The target is the TY-Chap central domain-containing protein from Gordonia.

Target sequence: MANVDAVKSKVQEFLVSNLNNVGLTKDGFTIRNGSAQIFVSVRQWGDKDTLVKFEVPVLFDVPRSPELYEYIAFHASDWVFGTIGLNASDEDPGKVVITLEHSLQGDYLDEPELMEAVRLLAQIGDKIDDELKSQFGGTRFHEDD

Starting antibody Fv, with the heavy (HC) and light (LC) chains each numbered sequentially: VH: DVQLKQSGPGLVQPSQSLSITCTVSGFSLSIYGFHWVRQSPGKGLEWLGVIEPLGSAIYNAAFISRLTISKDNSKSQVFFKMNSLQANDTGIYYCGREDSKGNIAYWGQGTSVTVSS VL: DIQMTQTTSSLSASLGDRVTISCRASQDVDNYLNWYQQKPDGTVKLLIYYASNLQSGVPSRFSGSGSGTDYSLTISNLEQEDIATYFCQQLYKFPYTFGGGTKLEIK

All structures and binding outcomes here are computed predictions, and none has been tested by experiment.

Trial 1. HC L54 in CDR-H2 rests against target F60 and F141, and LC F94 in CDR-L3 against target N21 and G23. Should HC L54W/LC F94N go into the affinity-maturation round?

Prediction: No; it seems to undermine binding severely. The variant has no reliable pose. Tryptophan may crowd the target's phenylalanines, or asparagine may be a poor substitute for a ring, but the two effects cannot be separated. The starting sequence remains the working design.

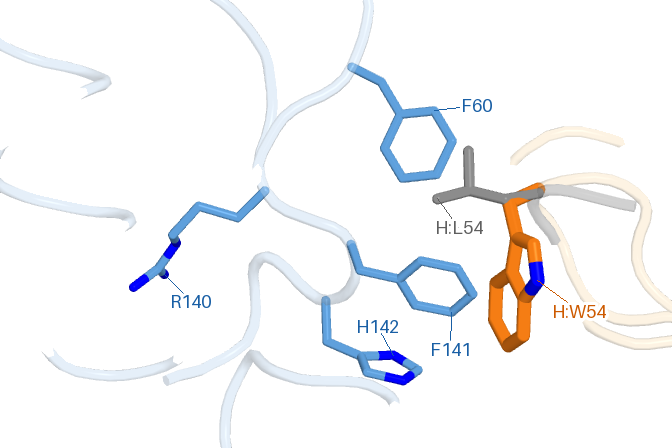
HC L54W, laid onto the earlier pose near target F60, R140, F141 and H142, with the old side chain gray, the new one orange and target residues blue. These views use one predicted model apiece and draw its polar contacts as dashes; the text counts only contacts that most of the models share.

Trial 2. The same leucine and phenylalanine meet target F60 and F141, and N21 and G23, respectively. What's the likely effect of HC L54F/LC F94V?

Prediction: Likely a large loss in binding, so both edits are dropped. Again the binder cannot be placed with confidence. Both pairs enlarge HC 54 and remove the LC 94 ring, and either change could be responsible.

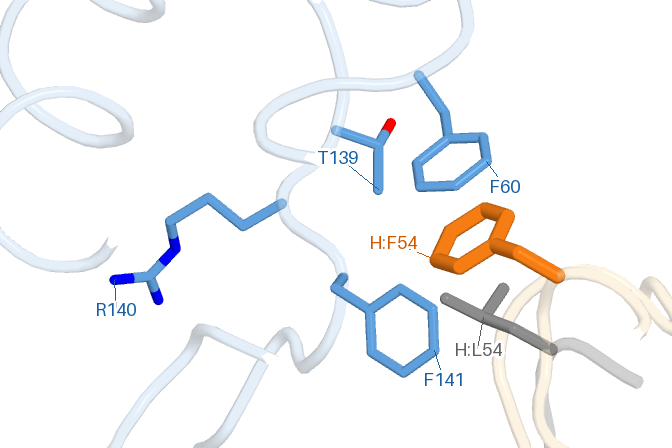
HC L54F beside target F60, T139, R140 and F141.

Trial 3. LC K93 in CDR-L3 lies against target N20. Is the LC K93G variant a stronger binder than the working design?

Prediction: Yes, stronger, and the edit is kept. Glycine only grazes target N20, and HC I64 leaves target T25. However, HC E52 gains a salt bridge to target R32, and HC L54 reaches target P57 and V97. Removing the long side chain may let the heavy chain settle more closely.

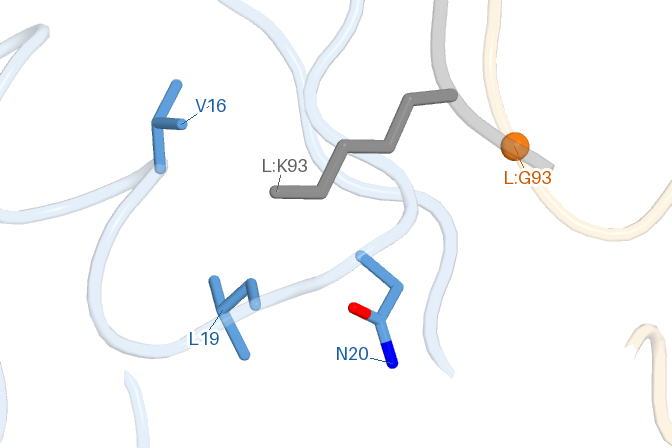
LC K93G beside target V16, L19 and N20.

Trial 4. HC Y59 in CDR-H2 shares a backbone hydrogen bond with target L24 and leans on K26. LC Y92 in CDR-L3 touches and hydrogen-bonds to target N20. Does HC Y59M/LC Y92L weaken or strengthen the association?

Prediction: It weakens it greatly, and the pair is discarded. Methionine preserves the HC 59 contacts, while leucine still touches target N20 but has no polar side chain to bond with it. That lost hydrogen bond is a plausible cause, though neither edit is tested alone.

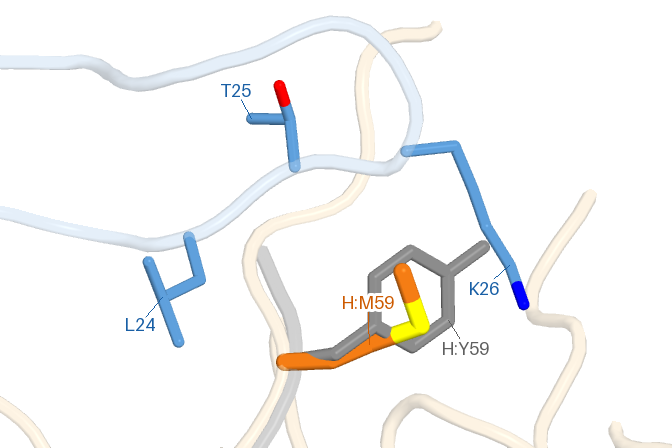
HC Y59M beside target L24, T25 and K26.

Trial 5. LC Y32 in CDR-L1 makes no consistent contact with the target. If the binder carried LC Y32K, would its binding get stronger?

Prediction: Yes, it would, and the edit joins the working design. Lysine has no consistent contact at this stage either, but HC P53 now meets target F60, and HC S100 forms a backbone hydrogen bond with target E143. A positive charge may suit the target's acidic tail, E143 to D145.

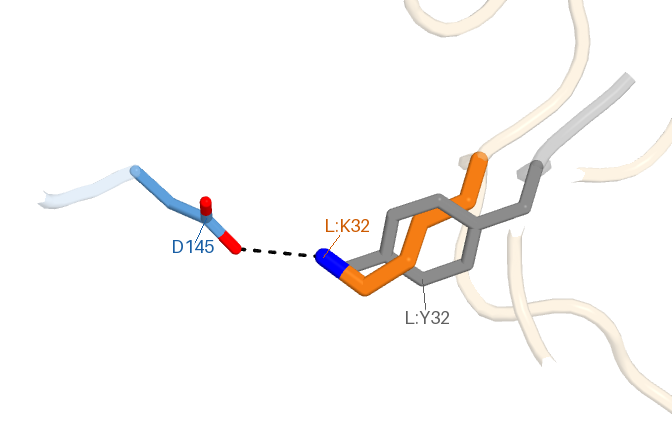
LC Y32K beside target D145.

Trial 6. The ring of LC F94 now lies against target N21, V22, G23 and R32. Should LC F94L go into the affinity-maturation round?

Prediction: No; it seems to undermine binding. Leucine retains target N21 and V22 and adds a backbone hydrogen bond to N20, but loses G23 and R32 as the pose shifts. HC E52 parts from target R32 and Q37, and HC P53 from target F60. A broad, flat ring probably fits over target G23 better than a branched side chain.

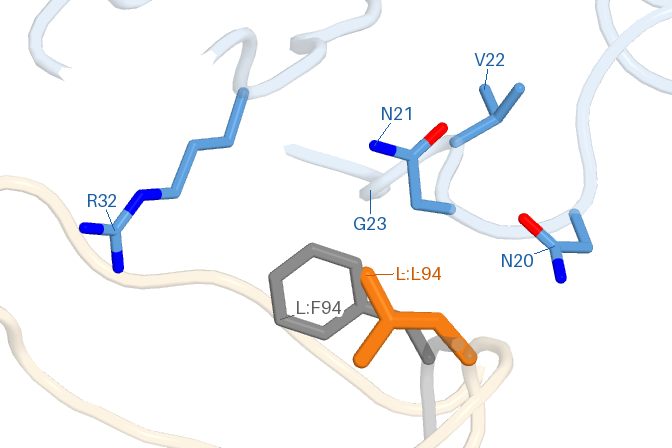
LC F94L beside target N20, N21, V22, G23 and R32.

Trial 7. HC K101 in CDR-H3 only brushes target D144. What's the likely effect of HC K101V?

Prediction: Likely no real change in binding, so lysine stays. Valine rests against target E143 and D145, and this packing may offset the lost attraction to the acidic tail.

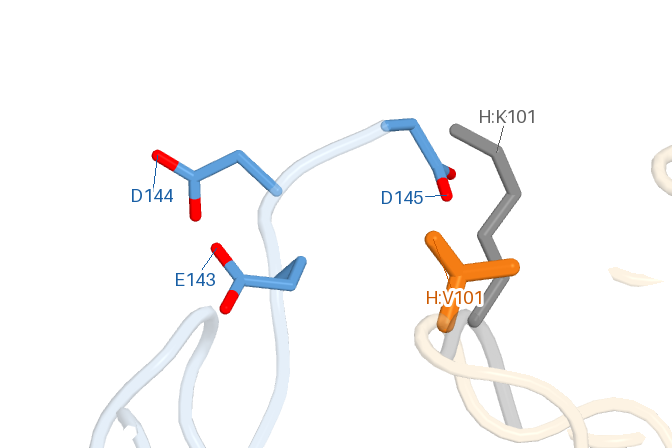
HC K101V beside target E143, D144 and D145.

Trial 8. LC F94 still contacts target N21, V22, G23 and R32. Is the LC F94H variant a stronger binder than the working design?

Prediction: No, weaker, and it is set aside. Histidine hydrogen-bonds to target N21 and touches G23, but loses V22 and R32. The same HC E52 and P53 contacts disappear as with leucine. The new hydrogen bonding apparently cannot make up for a smaller, more polar ring.

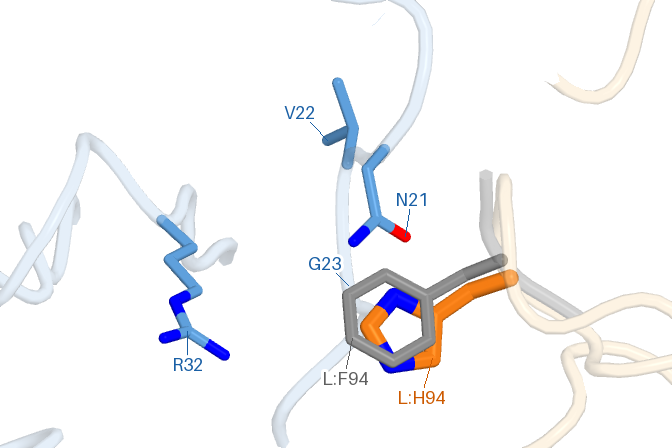
LC F94H beside target N21, V22, G23 and R32.

Trial 9. HC E52 in CDR-H2 forms a salt bridge with target R32, hydrogen-bonds to Q37 and touches F141. Does HC E52Q weaken or strengthen the association?

Prediction: It does neither, and glutamate is retained. Glutamine keeps the contacts with target Q37 and F141. Target R32 loses its salt bridges to both HC 52 and HC E98, and some packing by HC P53 and L54 goes too. The charge here therefore seems dispensable.

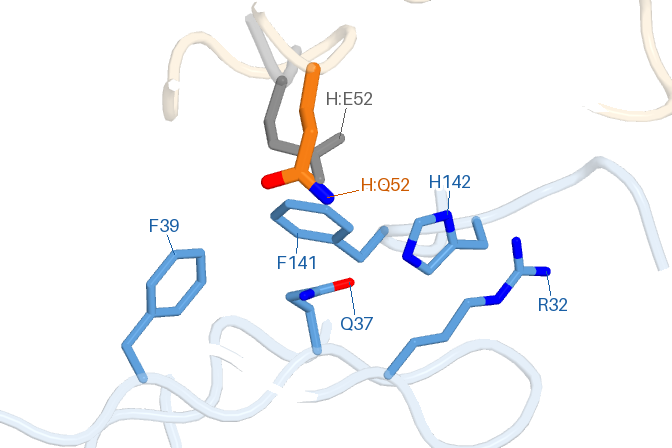
HC E52Q beside target R32, Q37, F39, F141 and H142.

Trial 10. HC L54 sits among target P57, F60, V97 and F141. If the binder carried HC L54M, would its binding get stronger?

Prediction: No, it would weaken instead, so leucine stays. Methionine touches the same residues, leaving the loss unexplained by contacts. Its more flexible chain may cost more to hold still in this hydrophobic patch.

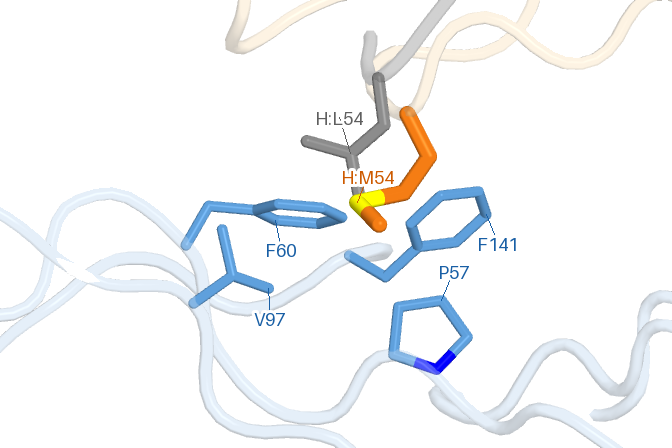
HC L54M among target P57, F60, V97 and F141.

Trial 11. In CDR-H2, HC I58 rests on target G23 and T30, while HC Y59 pairs with the backbone of target L24 and touches K26. Should HC I58M/Y59V go into the affinity-maturation round?

Prediction: No; it seems to undermine binding severely. No dependable pose emerges, so new contacts cannot be read. The edits may disturb the packing around the backbone pairing, but their separate roles are unknown.

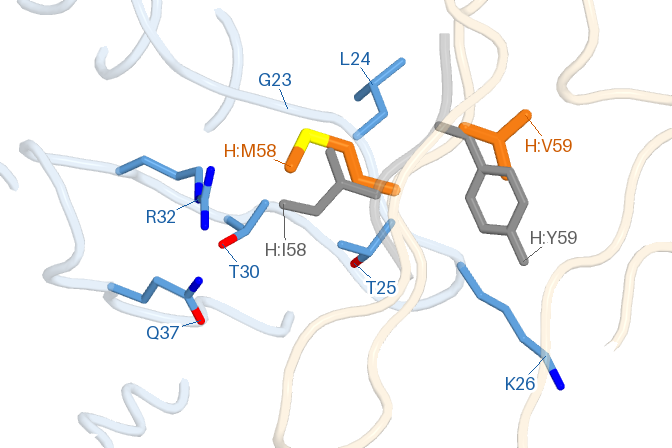
HC I58M/Y59V beside target G23 to K26, T30, R32 and Q37.

Trial 12. LC Y92 lies against target N20 and hydrogen-bonds to it. What's the likely effect of LC Y92H?

Prediction: Likely no real change in binding, and tyrosine remains. Histidine reproduces both interactions, suggesting that either polar ring serves. This fits the idea that the lost hydrogen bond matters in trial 4, without proving it.

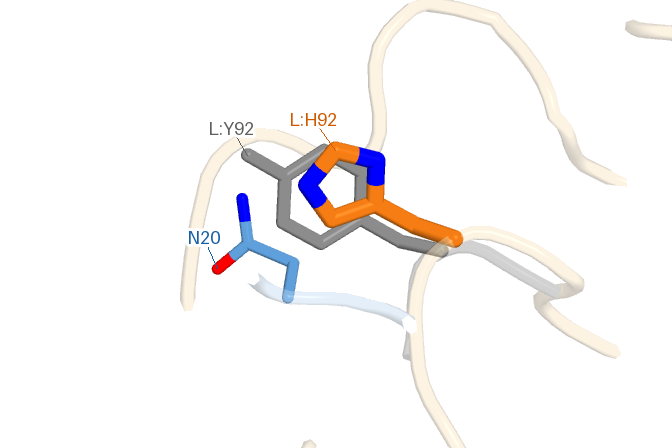
LC Y92H beside target N20.

Trial 13. HC S56 in CDR-H2 touches target F39, and LC F94 meets target N21, V22, G23 and R32. Is the HC S56Y/LC F94Y variant a stronger binder than the working design?

Prediction: Yes, stronger, and both edits are carried forward. HC Y56 spreads across target F39, P57 and F141 and hydrogen-bonds to E55. LC Y94 stays against target N21 and G23, with a backbone hydrogen bond to N21 and a further hydrogen bond to Q37. Elsewhere, HC I58 gains target F39 and HC I64 regains T25, while HC E52 loses target R32 and Q37 and HC L54 loses P57. Each tyrosine plausibly helps by combining ring packing with a polar tip, but neither can be credited alone.

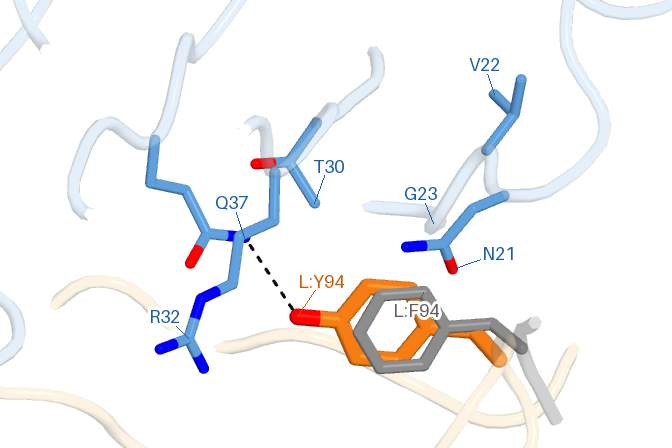
LC F94Y beside target N21, V22, G23, T30, R32 and Q37.

Trial 14. HC I58 now contacts target G23, T30 and F39. Does HC I58V weaken or strengthen the association?

Prediction: It does neither, so isoleucine is kept. The shorter valine holds target G23 and T30 but misses F39, which suggests that a small branched hydrophobic side chain is enough.

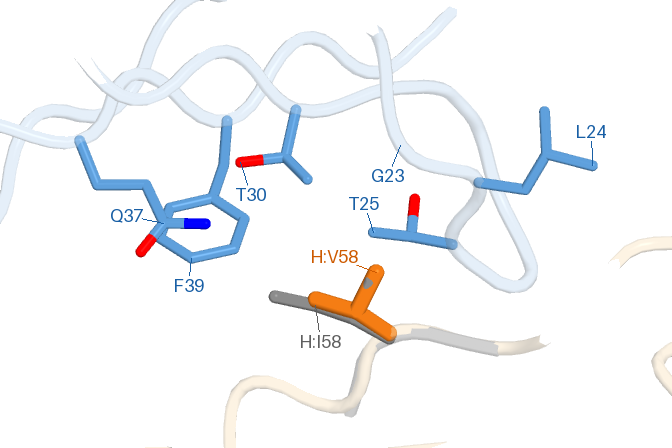
HC I58V beside target G23, L24, T25, T30, Q37 and F39.

Trial 15. In CDR-H2, HC P53 sits against target F60 and F141, while HC A57 scarcely reaches target L24 and T25. If the binder carried HC P53L/A57F, would its binding get stronger?

Prediction: No, it would weaken sharply, and neither edit is kept. Leucine retains only target F60, and phenylalanine makes no closer contact than alanine. Despite some new packing elsewhere, HC I31 loses target F60, HC L54 loses target F141, and HC Y56 loses its bond to target E55. Removing the rigid proline, adding bulk, or both may distort the loop.

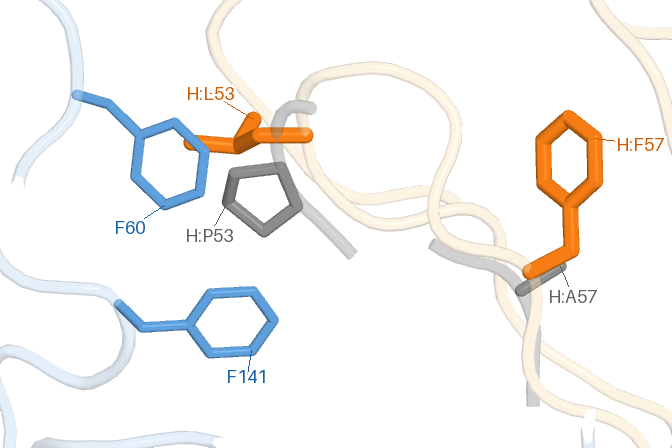
HC P53L/A57F with target F60 and F141.

Trial 16. LC G93 skims target N21, while LC Y94 rests on target N21 and G23 and hydrogen-bonds to N21 and Q37. Should the reversion LC G93K/Y94F go into the affinity-maturation round?

Prediction: No; it seems to undermine binding. Lysine contacts target N20 and N21, and phenylalanine keeps the tyrosine's contacts except the bond to target Q37. HC Y56, I58 and N73 also lose interactions with target F141, F39 and E91, respectively. Trial 3 suggests that lysine contributes to the loss, and the missing hydroxyl may add to it.

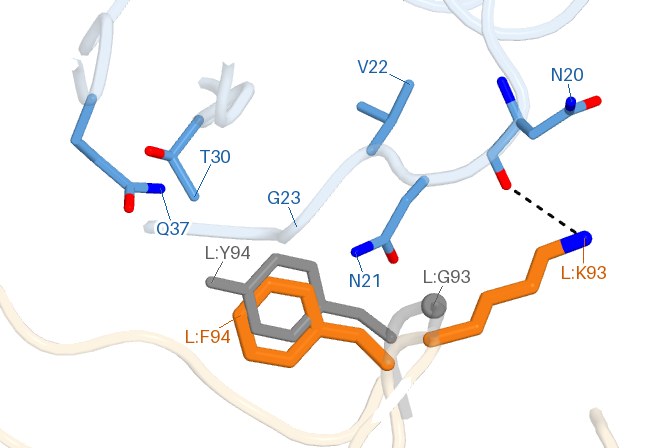
LC G93K/Y94F beside target N20 to G23, T30 and Q37.

The best design overall comes from trial 13 and carries HC S56Y with LC Y32K/K93G/F94Y. Its interface is confidently modelled, and it is predicted to bind far better than the start.

Final sequence: VH: DVQLKQSGPGLVQPSQSLSITCTVSGFSLSIYGFHWVRQSPGKGLEWLGVIEPLGYAIYNAAFISRLTISKDNSKSQVFFKMNSLQANDTGIYYCGREDSKGNIAYWGQGTSVTVSS VL: DIQMTQTTSSLSASLGDRVTISCRASQDVDNKLNWYQQKPDGTVKLLIYYASNLQSGVPSRFSGSGSGTDYSLTISNLEQEDIATYFCQQLYGYPYTFGGGTKLEIK

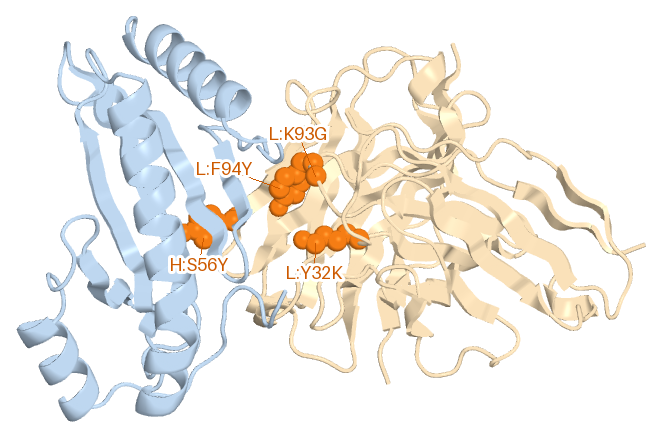
The final complex, with the target pale blue, the binder pale orange and side chains that differ from the start as orange spheres.

Against this target, the predictions favor a CDR-H2 that covers the hydrophobic surface of target F39, P57, F60, V97 and F141. That means proline at HC 53, leucine at HC 54 and tyrosine at HC 56, which also reaches target E55. Isoleucine or valine suits HC 58. Beside it, HC Y59 pairs with the backbone of target L24, and framework residues HC I64 and L67 hold target K26.

On the light chain, the predictions favor glycine over lysine at LC 93, a polar ring at LC 92, and a six-membered aromatic ring at LC 94 over target N21 and G23, where tyrosine can also bond to Q37. Lysine is favored at LC 32 and forms a salt bridge with target D145 in the final model, whereas the charges at HC 52 and HC 101 appear optional.

The predictions argue against methionine at HC 54 and leucine or histidine at LC 94. The largest predicted losses all come from paired edits that alter at least one of HC 53, 54, 58 and 59, so this stretch calls for conservative changes made one at a time.